# Mutating a nanobody against a YqcC-like protein

The target is a YqcC-like domain-containing protein from Photobacterium: MDRARHCHQLLEKLATVLQENGYWETKSPSVEALSSSQPFAIDTLRCEQWLQWVFIPKLSHLIAMNMALPAAFEISPYVEEAMKEAKGLVAILAVTRELDQLFKSK

The starting binder is a nanobody: EVQLVESGGGVVQPGGSLRLSCAASGFIFRLQDLYWYRQAAGIERELIASIPGFFSPEYVDSVKGRFTISRDNSENTMYLQMNSLRAEDTGLYYCTALGYRERGGQLTYGAEYWGQGTLVTVSS

Computed backbone of the complex, before any changes:
């Protein structure tokens, strides 16, 4: 499946960019932080944490289990706003924009 | 501690409708990715609909346009609205949830929870 394979490659690339810019954590957030009622867990997780602990692992799991991928999503507007003055934003946005394009609605 | 309890199954004529419910407890519902599976006699369980916590719902082709998955996070309940039912929709319907599991002080995504199922019979 070309889209699933491409998505997997982009998720690996995103993880690499997060690591190279010093965002990759070794200790998971608490259950409470991961269970936020807000979009993107904006009240309990930083954007880079949401990418590492929510977005990447959930989408990777769908691929690993050969489950249906989402038809569409768009995350770059959130990433751009949340990380507007952050180190590595340009590199992170480059990957998330490729993901948005891959999952552009028909 | 985690419980998923399906309800709303029953016997219905072809062309009819049913609404299945999945009441959940023992975890933080809005964090879960939620799924409906069905199992007909002699066939392996198949995924028919999904509603991930932050993605759009997805459906297998055979139910698109007839079934609608939804969730009510305030009531800890997932639903499957089934319209235009056909004989091939007969089967045992399960709800499932995928979430985080604590292991060695860490949370990892992928914990699977299953209900016991509710029977749907579409008979002429």
């Amino acid at each position: 499946m070309d889209r699933a394979r491409h998505c997997h490659q982009l998720l690996e690339k995103l993880a690499t960019v997060l690591q190279e810019n010093g965002y990759w954590e070794t200790k998971s957030p608490s259950v409470e932080a991961l269970s936020s009622s807000q979009p993107f867990a904006i009240d309990t997780l930083r954007c880079e944490q949401w990418l590492q602990w929510v977005f990447i692992p959930k989408l990777s799991h769908l691929i690993a289990m050969n489950m249906a991928l989402p038809a569409a999503f768009e995350i770059s507007p959130y990433v751009e706003e949340a990380m507007k003055e952050a180190k590595g934003l340009v590199a992170i946005l480059a990957v998330t924009r490729e993901l948005d394009q891959l999952f552009k609605s028909k | 501690e985690v419980q998923l309890v399906e309800s709303g199954g029953g016997v219905v004529q072809p062309g009819g409708s049913l609404r299945l419910s999945c009441a959940a407890s023992g975890f933080i519902f809005r964090l879960q990715d939620l799924y409906w599976y069905r199992q007909a006699a002699g066939i392996e369980r198949e995924l028919i609909a999904s509603i991930p916590g932050f993605f759009s719902p997805e459906y297998v082709d055979s139910v698109k346009g007839r079934f609608t998955i939804s969730r009510d996070n305030s009531e800890n309940t997932m639903y499957l609205q089934m319209n235009s039912l056909r004989a091939e929709d007969t089967g045992l319907y399960y709800c499932t949830a995928l979430g985080y599991r604590e292991r060695g002080g860490q949370l990892t995504y992928g914990a699977e929870y299953w209900g016991q199922g509710t029977l749907v019979t579409v008979s002429s």

The site spans target helices, bearing Val31, Leu34, Trp50, Lys58 and His61, and loops, bearing Ser28, Met67, Pro70 and Phe73. Below, target residues are marked as such and all others are the nanobody's. Numbering is sequential along each chain, not by an antibody scheme.

Every structure and outcome reflects a computational model's view of the interface, not a laboratory measurement. Each mutant is made from, and compared with, the best design so far, called the template.

## I28T, L107T, Y109F

Q: Ile28 touches target Val31 and Ser35, Leu107 target Ser30, Val31 and Leu34, and Tyr109 target Pro57, Lys58 and His61. Is the I28T/L107T/Y109F mutant a stronger binder than the template?

A: No, it is predicted to be weaker. Phe109 keeps its partners, but Thr28 has no steady contact and Thr107 leaves target Ser30. The threonines may offer too little hydrophobic surface.

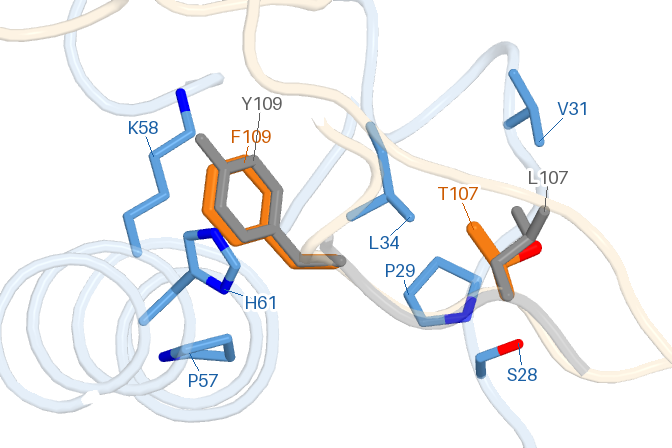
L107T and Y109F near target Val31, Leu34 and His61, with old side chains gray, new ones orange and target residues blue. Throughout, dashed lines are the polar contacts of just the one model drawn; a bond that most other predictions lack is treated as absent in the text.

## L107Q

Q: Besides its side-chain packing, Leu107 hydrogen-bonds to target Ser28 through its own backbone. Is L107Q good or bad for binding?

A: Neither, by prediction, and the template stays. Gln107 loses target Ser30 and Val31, but keeps the backbone bond and target Leu34, which apparently suffice.

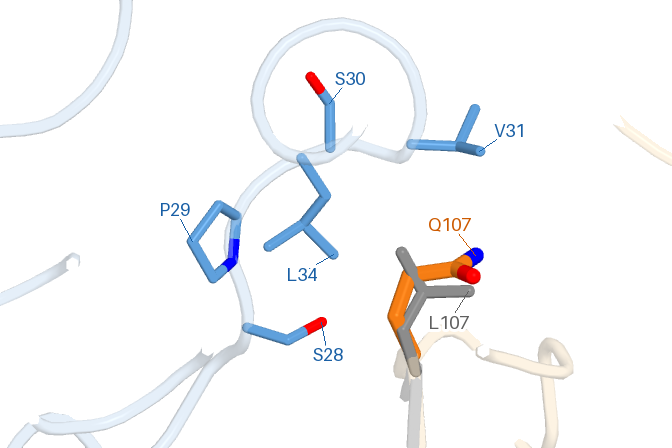
L107Q beside target Ser28, Val31 and Leu34.

## Y35V, F55Y, L98F

Q: Tyr35 meets target Met67, Leu98 meets target His61, and Phe55 nestles among target Phe55, Leu59, Pro70 and Phe73. How does Y35V/F55Y/L98F change affinity?

A: It is predicted to lower it greatly. No reliable binding pose emerges. A hydroxyl may suit that hydrophobic pocket poorly, though any of the mutations could be responsible.

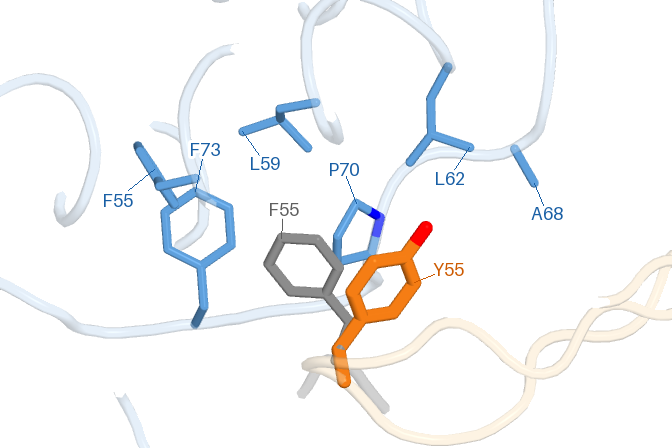
F55Y among target Phe55, Leu59, Pro70 and Phe73.

## Q106R

Q: Gln106, in CDR3, hydrogen-bonds to target Thr26 and Ser28 and rests against target Lys27. Summarise the binding consequence of Q106R.

A: Predicted binding is sharply reduced. Arg106 only grazes target Thr26, and the hydrogen bonds vanish. Arginine is probably too long to engage this loop, and target Lys27 may repel its charge.

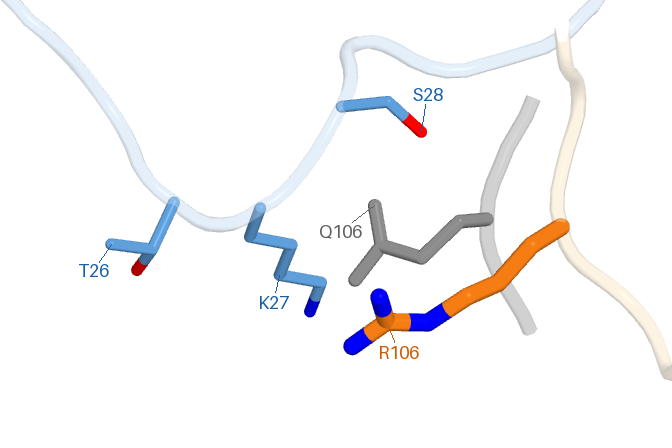
Q106R beside target Thr26, Lys27 and Ser28.

## D33W, F55Q

Q: Asp33, in CDR1, forms a salt bridge with target Lys58, while Phe55, in CDR2, fills the hydrophobic pocket. Is D33W/F55Q deleterious to binding?

A: Yes, severely so in the prediction. The nanobody cannot be placed with confidence, plausibly because it gives up both a charge pair and an aromatic anchor.

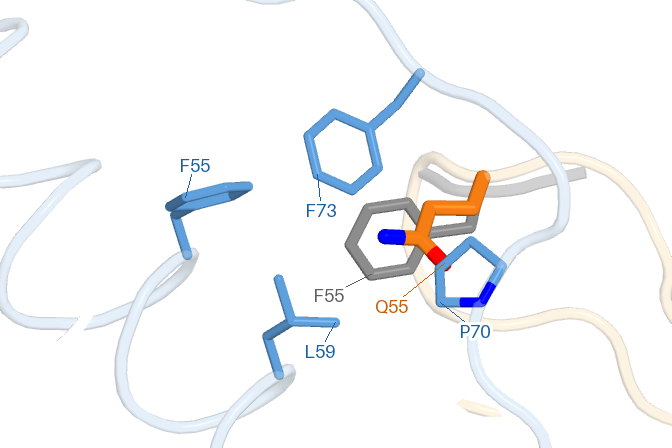
F55Q laid onto the template's pose, near target Phe55, Leu59, Pro70 and Phe73.

## I28Y, L98Y, L107V

Q: Ile28 and Leu107 share target Val31, and Leu98 touches target His61. Does I28Y/L98Y/L107V bind more strongly than the template?

A: No, it is modelled as about equivalent and is not kept. The replacements preserve those contacts. Glu58 loses its bond to target Ala71 while Pro52 reaches target Leu62, so gains and losses may cancel.

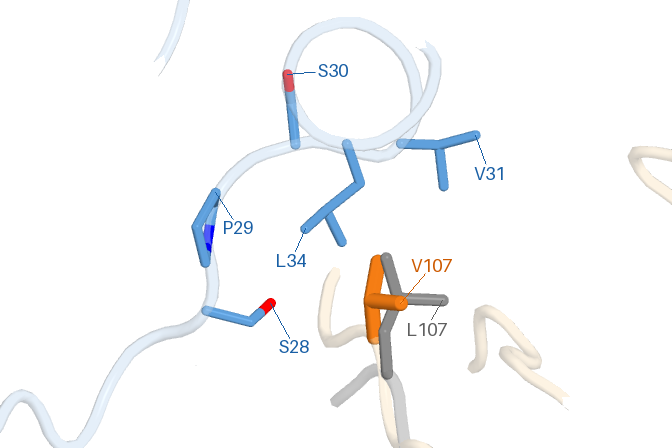
L107V beside target Ser28, Val31 and Leu34.

## R30G, F55M, E58Q

Q: Arg30 touches target Ser37, Phe55 occupies the pocket, and Glu58 hydrogen-bonds to the backbone of target Ala71. Is R30G/F55M/E58Q good or bad for binding?

A: Very bad, as computed. Gly30 and Gln58 make no firm contact, and Met55 retains only target Pro70. A flexible methionine may fill the pocket less well than a ring, although its effect is not isolated.

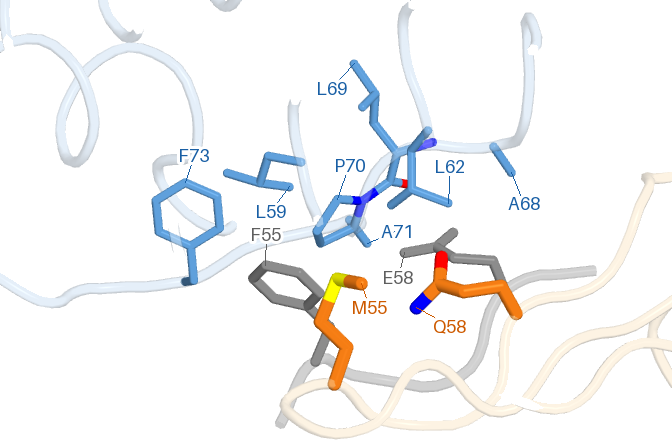
F55M and E58Q near target Pro70, Ala71 and Phe73.

## L31I, E58Q, L107I

Q: Leu31 lies against target Leu34 and Ser35, Glu58 bonds to target Ala71, and Leu107 to target Ser28. How does L31I/E58Q/L107I change affinity?

A: A large drop is expected. Gln58 keeps its bond, but Ile31 loses target Leu34, and neither Ile107 nor Gln106 bonds to target Ser28. Loosening of CDR3 probably contributes.

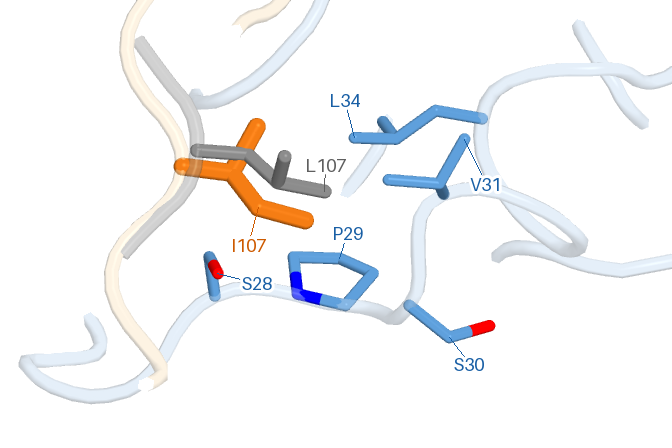
L107I near target Ser28, Val31 and Leu34.

## L31Q, Y100R

Q: Leu31 and Tyr100 both touch target Leu34. Tyr100 also lies along target Lys58 and hydrogen-bonds to the backbone of target Trp53. Summarise the consequence of L31Q/Y100R.

A: Modelled binding is greatly reduced, with no dependable pose. Polar side chains likely cover target Leu34 poorly, and arginine would bring a like charge toward target Lys58.

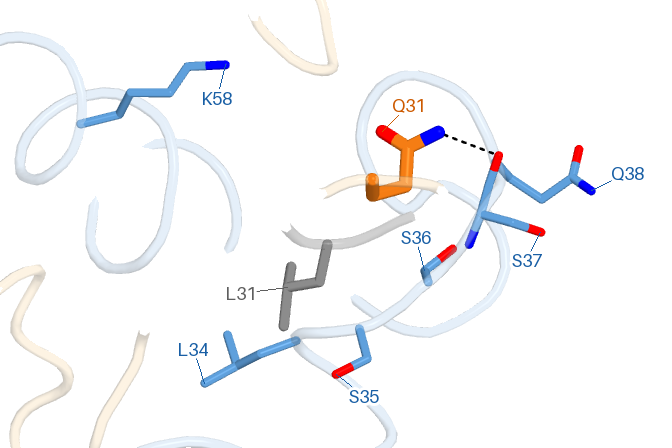
L31Q near target Leu34, Ser35 and Lys58.

## Y100L, Q106N

Q: Tyr100 bonds to target Trp53, and Gln106 to target Thr26 and Ser28. Is Y100L/Q106N deleterious?

A: Yes, predicted binding falls. Leu100 keeps only target Leu34. Asn106 still bonds to the target backbone but misses the side-chain bond to target Ser28. Losing tyrosine's reach and hydroxyl may be the greater cost.

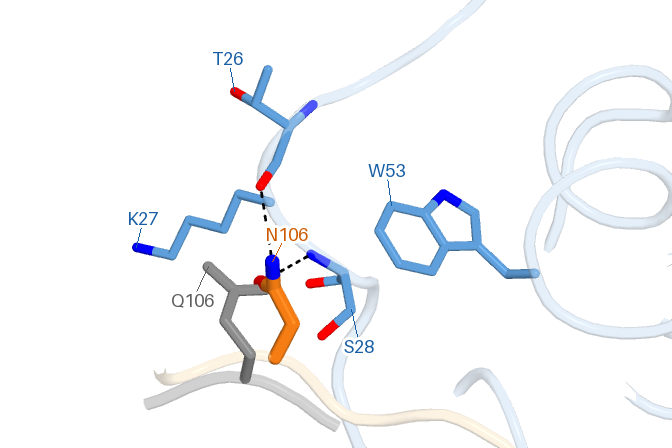
Q106N beside target Thr26, Lys27, Ser28 and Trp53.

## R30K, Y100F, L107Q

Q: Arg30 meets target Ser37, Tyr100 bonds to target Trp53, and Leu107 covers target Ser30, Val31 and Leu34. Is R30K/Y100F/L107Q a stronger binder?

A: No, it is predicted to be far weaker. Lys30 shifts to target Ser35, and Phe100 packs as before without the hydrogen bond. Since L107Q alone is neutral, suspicion falls on the missing hydroxyl, though R30K may contribute.

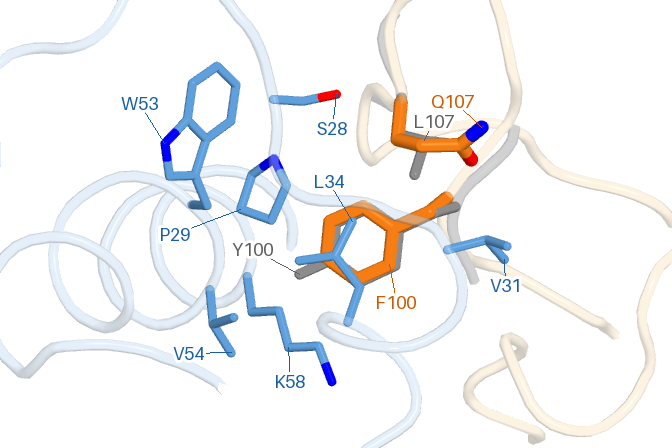
L107Q and Y100F near target Leu34, Trp53 and Lys58.

## R103S, Q106R, L107I

Q: Arg103 has no steady partner, whereas Gln106 and Leu107 both bond to target Ser28. Is R103S/Q106R/L107I good or bad for binding?

A: Bad, according to the model. Arg106 and Ile107 lose those bonds. Arg30 gains a salt bridge to target Glu32, perhaps explaining why the harm is less than with Q106R alone.

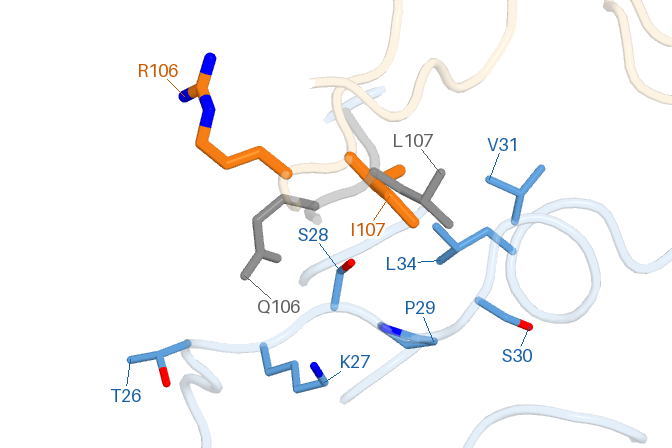
L107I and Q106R near target Thr26, Ser28 and Val31.

## D33N

Q: Asp33 pairs with target Lys58. How does D33N change affinity?

A: Predicted affinity falls steeply, and no trustworthy pose remains. Asparagine is nearly the same size but uncharged, which suggests that the salt bridge is central to this interface.

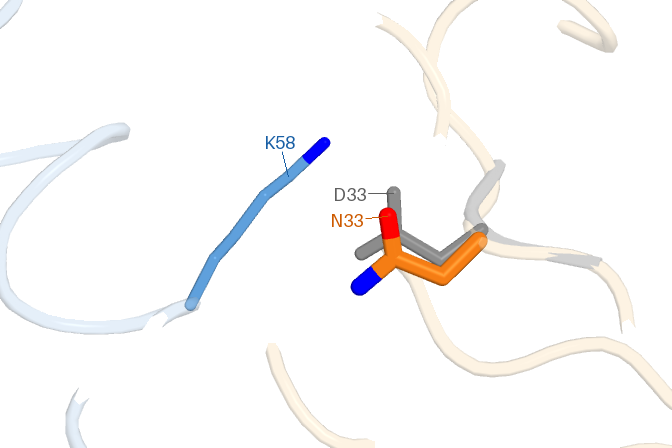
D33N laid onto the template's pose, beside target Lys58.

## L107I

Q: Leu107 bonds to target Ser28 and touches target Ser30, Val31 and Leu34. Summarise the binding consequence of L107I alone.

A: Computed binding is reduced. Ile107 keeps only target Val31, and neighbouring Gln106 also loses its bonds to target Ser28. Isoleucine's particular shape seems to disturb the loop. Branching near the backbone cannot be the whole reason, because valine and threonine preserve the backbone bond.

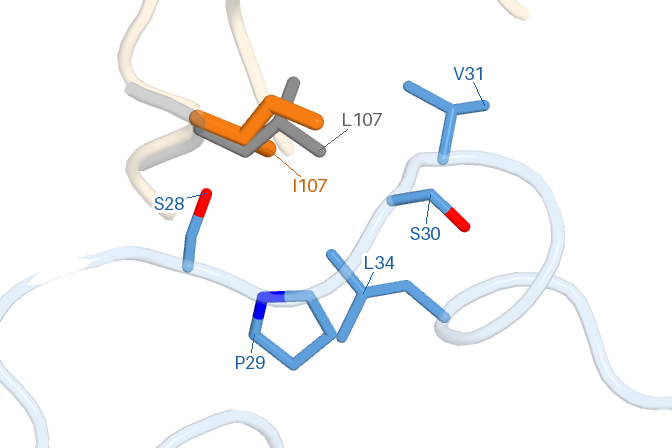
L107I beside target Ser28, Ser30, Val31 and Leu34.

## Q32N, L98I

Q: Gln32, in CDR1, makes no lasting contact, and Leu98, in CDR3, touches target His61. Is Q32N/L98I deleterious?

A: No, it is predicted to be advantageous, and this mutant becomes the template. Asn32 remains without a partner, while Ile98 reaches target Met67 as well as target His61. The added hydrophobic contact may help, but so might an indirect effect of Asn32.

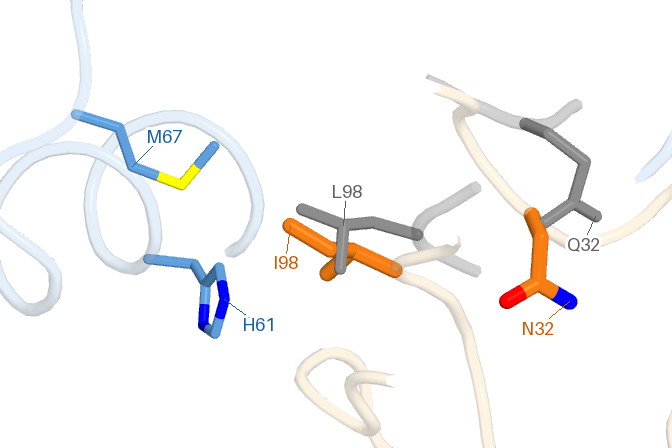
L98I and Q32N with target His61 and Met67.

## P57T, I98V, Q106S

Q: Pro57 has no steady contact, Ile98 touches target His61 and Met67, and Gln106 meets target Lys27 and bonds to target Ser28. Is P57T/I98V/Q106S a stronger binder?

A: Yes, it is modelled as stronger, and all three mutations join the template. Ser106 keeps the bonds to target Ser28, Val98 keeps only target His61, and Thr57 has no partner. Phe54 trades target Lys58 for target Phe40. Removing proline may let CDR2 settle differently, but no single mutation can be credited.

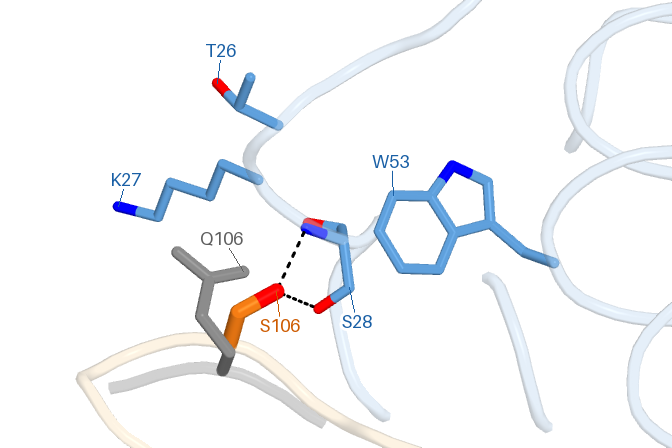
Q106S beside target Thr26, Lys27, Ser28 and Trp53.

## F54L, F55P

Q: Phe54 contacts target Phe40, Trp50, Phe55 and Ile75, while the nanobody's Phe55 fills the adjoining pocket. Is F54L/F55P good or bad for binding?

A: Bad, in the prediction. Leu54 reaches only target Leu59, and Pro55 only target Phe73. The smaller residues probably leave this aromatic region underfilled.

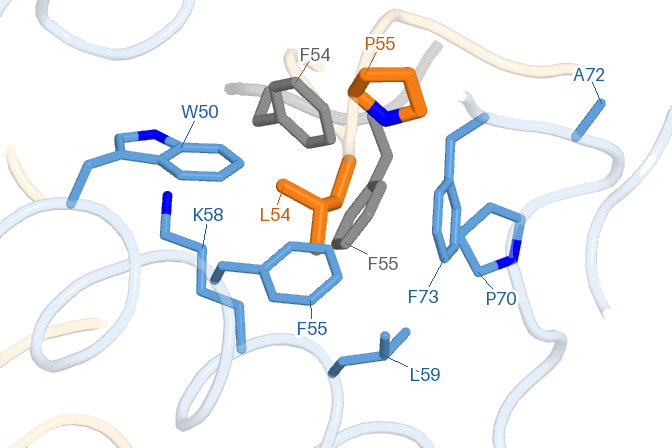
F54L and F55P among target Trp50, Phe55, Leu59 and Phe73.

## L31I, Y109S, G110L

Q: Leu31 touches target Leu34 and Ser35, Tyr109 spans target Pro57, Lys58 and His61, and Gly110 brushes target His61. How does L31I/Y109S/G110L change affinity?

A: It is expected to lower it greatly. The pose is too uncertain for contacts to explain why. Serine removes a broad ring and leucine could crowd the helix, but L31I may also matter.

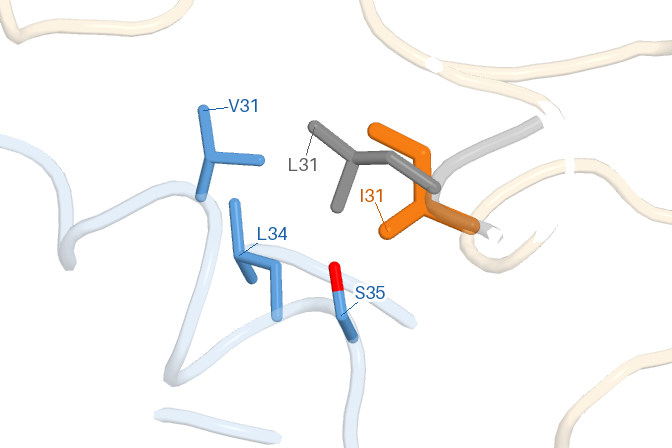
L31I near target Val31, Leu34 and Ser35.

## G53N

Q: Gly53, in CDR2, makes only glancing contact with target Lys58. Summarise the binding consequence of G53N.

A: Predicted binding is enhanced, and the mutation is kept. Asn53 likewise only skims target Lys58, while Leu31 loses target Ser35 and Phe54 loses target Phe55. The contacts do not explain the gain.

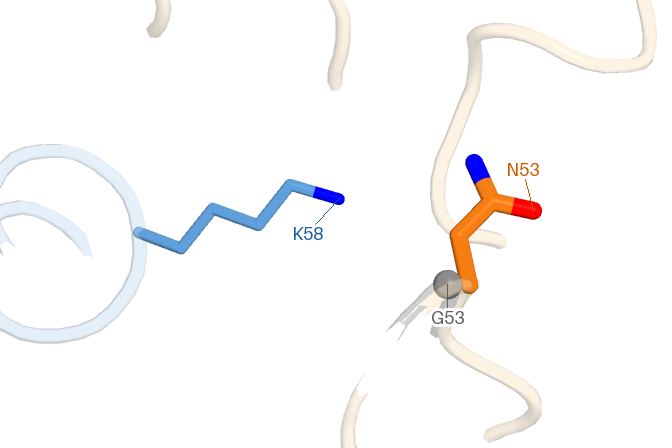
G53N beside target Lys58.

## The final design and what the target wants

The best design carries Q32N, G53N, P57T, L98V and Q106S: EVQLVESGGGVVQPGGSLRLSCAASGFIFRLNDLYWYRQAAGIERELIASIPNFFSTEYVDSVKGRFTISRDNSENTMYLQMNSLRAEDTGLYYCTAVGYRERGGSLTYGAEYWGQGTLVTVSS

It is predicted to bind far better than the starting nanobody, with a confidently modelled interface.

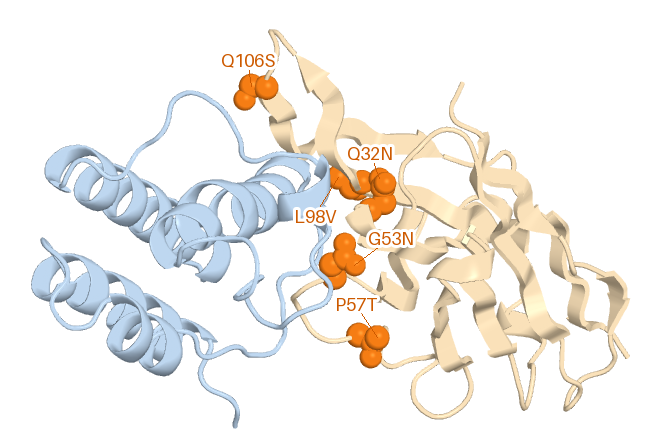
The final complex, with the target pale blue, the nanobody pale orange and side chains that differ from the start as orange spheres.

The predictions favor a negative charge at position 33, facing target Lys58, and aromatic rings at 54 and 55 for the hydrophobic region around target Trp50, Leu59 and Phe73. They also favor keeping Leu31 on target Leu34, Tyr100 bonded to target Trp53, and Tyr109 along target Pro57, Lys58 and His61. Of these preferences, only the one at 33 rests on a single mutation.

At target Ser28, the models favor hydrogen bonds from an uncharged polar residue at 106, such as serine or glutamine, and from the backbone of 107, where leucine and glutamine both serve. The improved designs place isoleucine or valine at 98, against target His61. Asn53 helps for reasons that remain unclear.

The predictions argue against neutralising Asp33, arginine at 106 and isoleucine at 107. Less directly, they discourage shrinking the CDR2 rings, making position 55 polar, or removing the hydroxyl of Tyr100. Even conservative mutations can be costly here when they break a salt bridge or dislodge hydrogen bonds.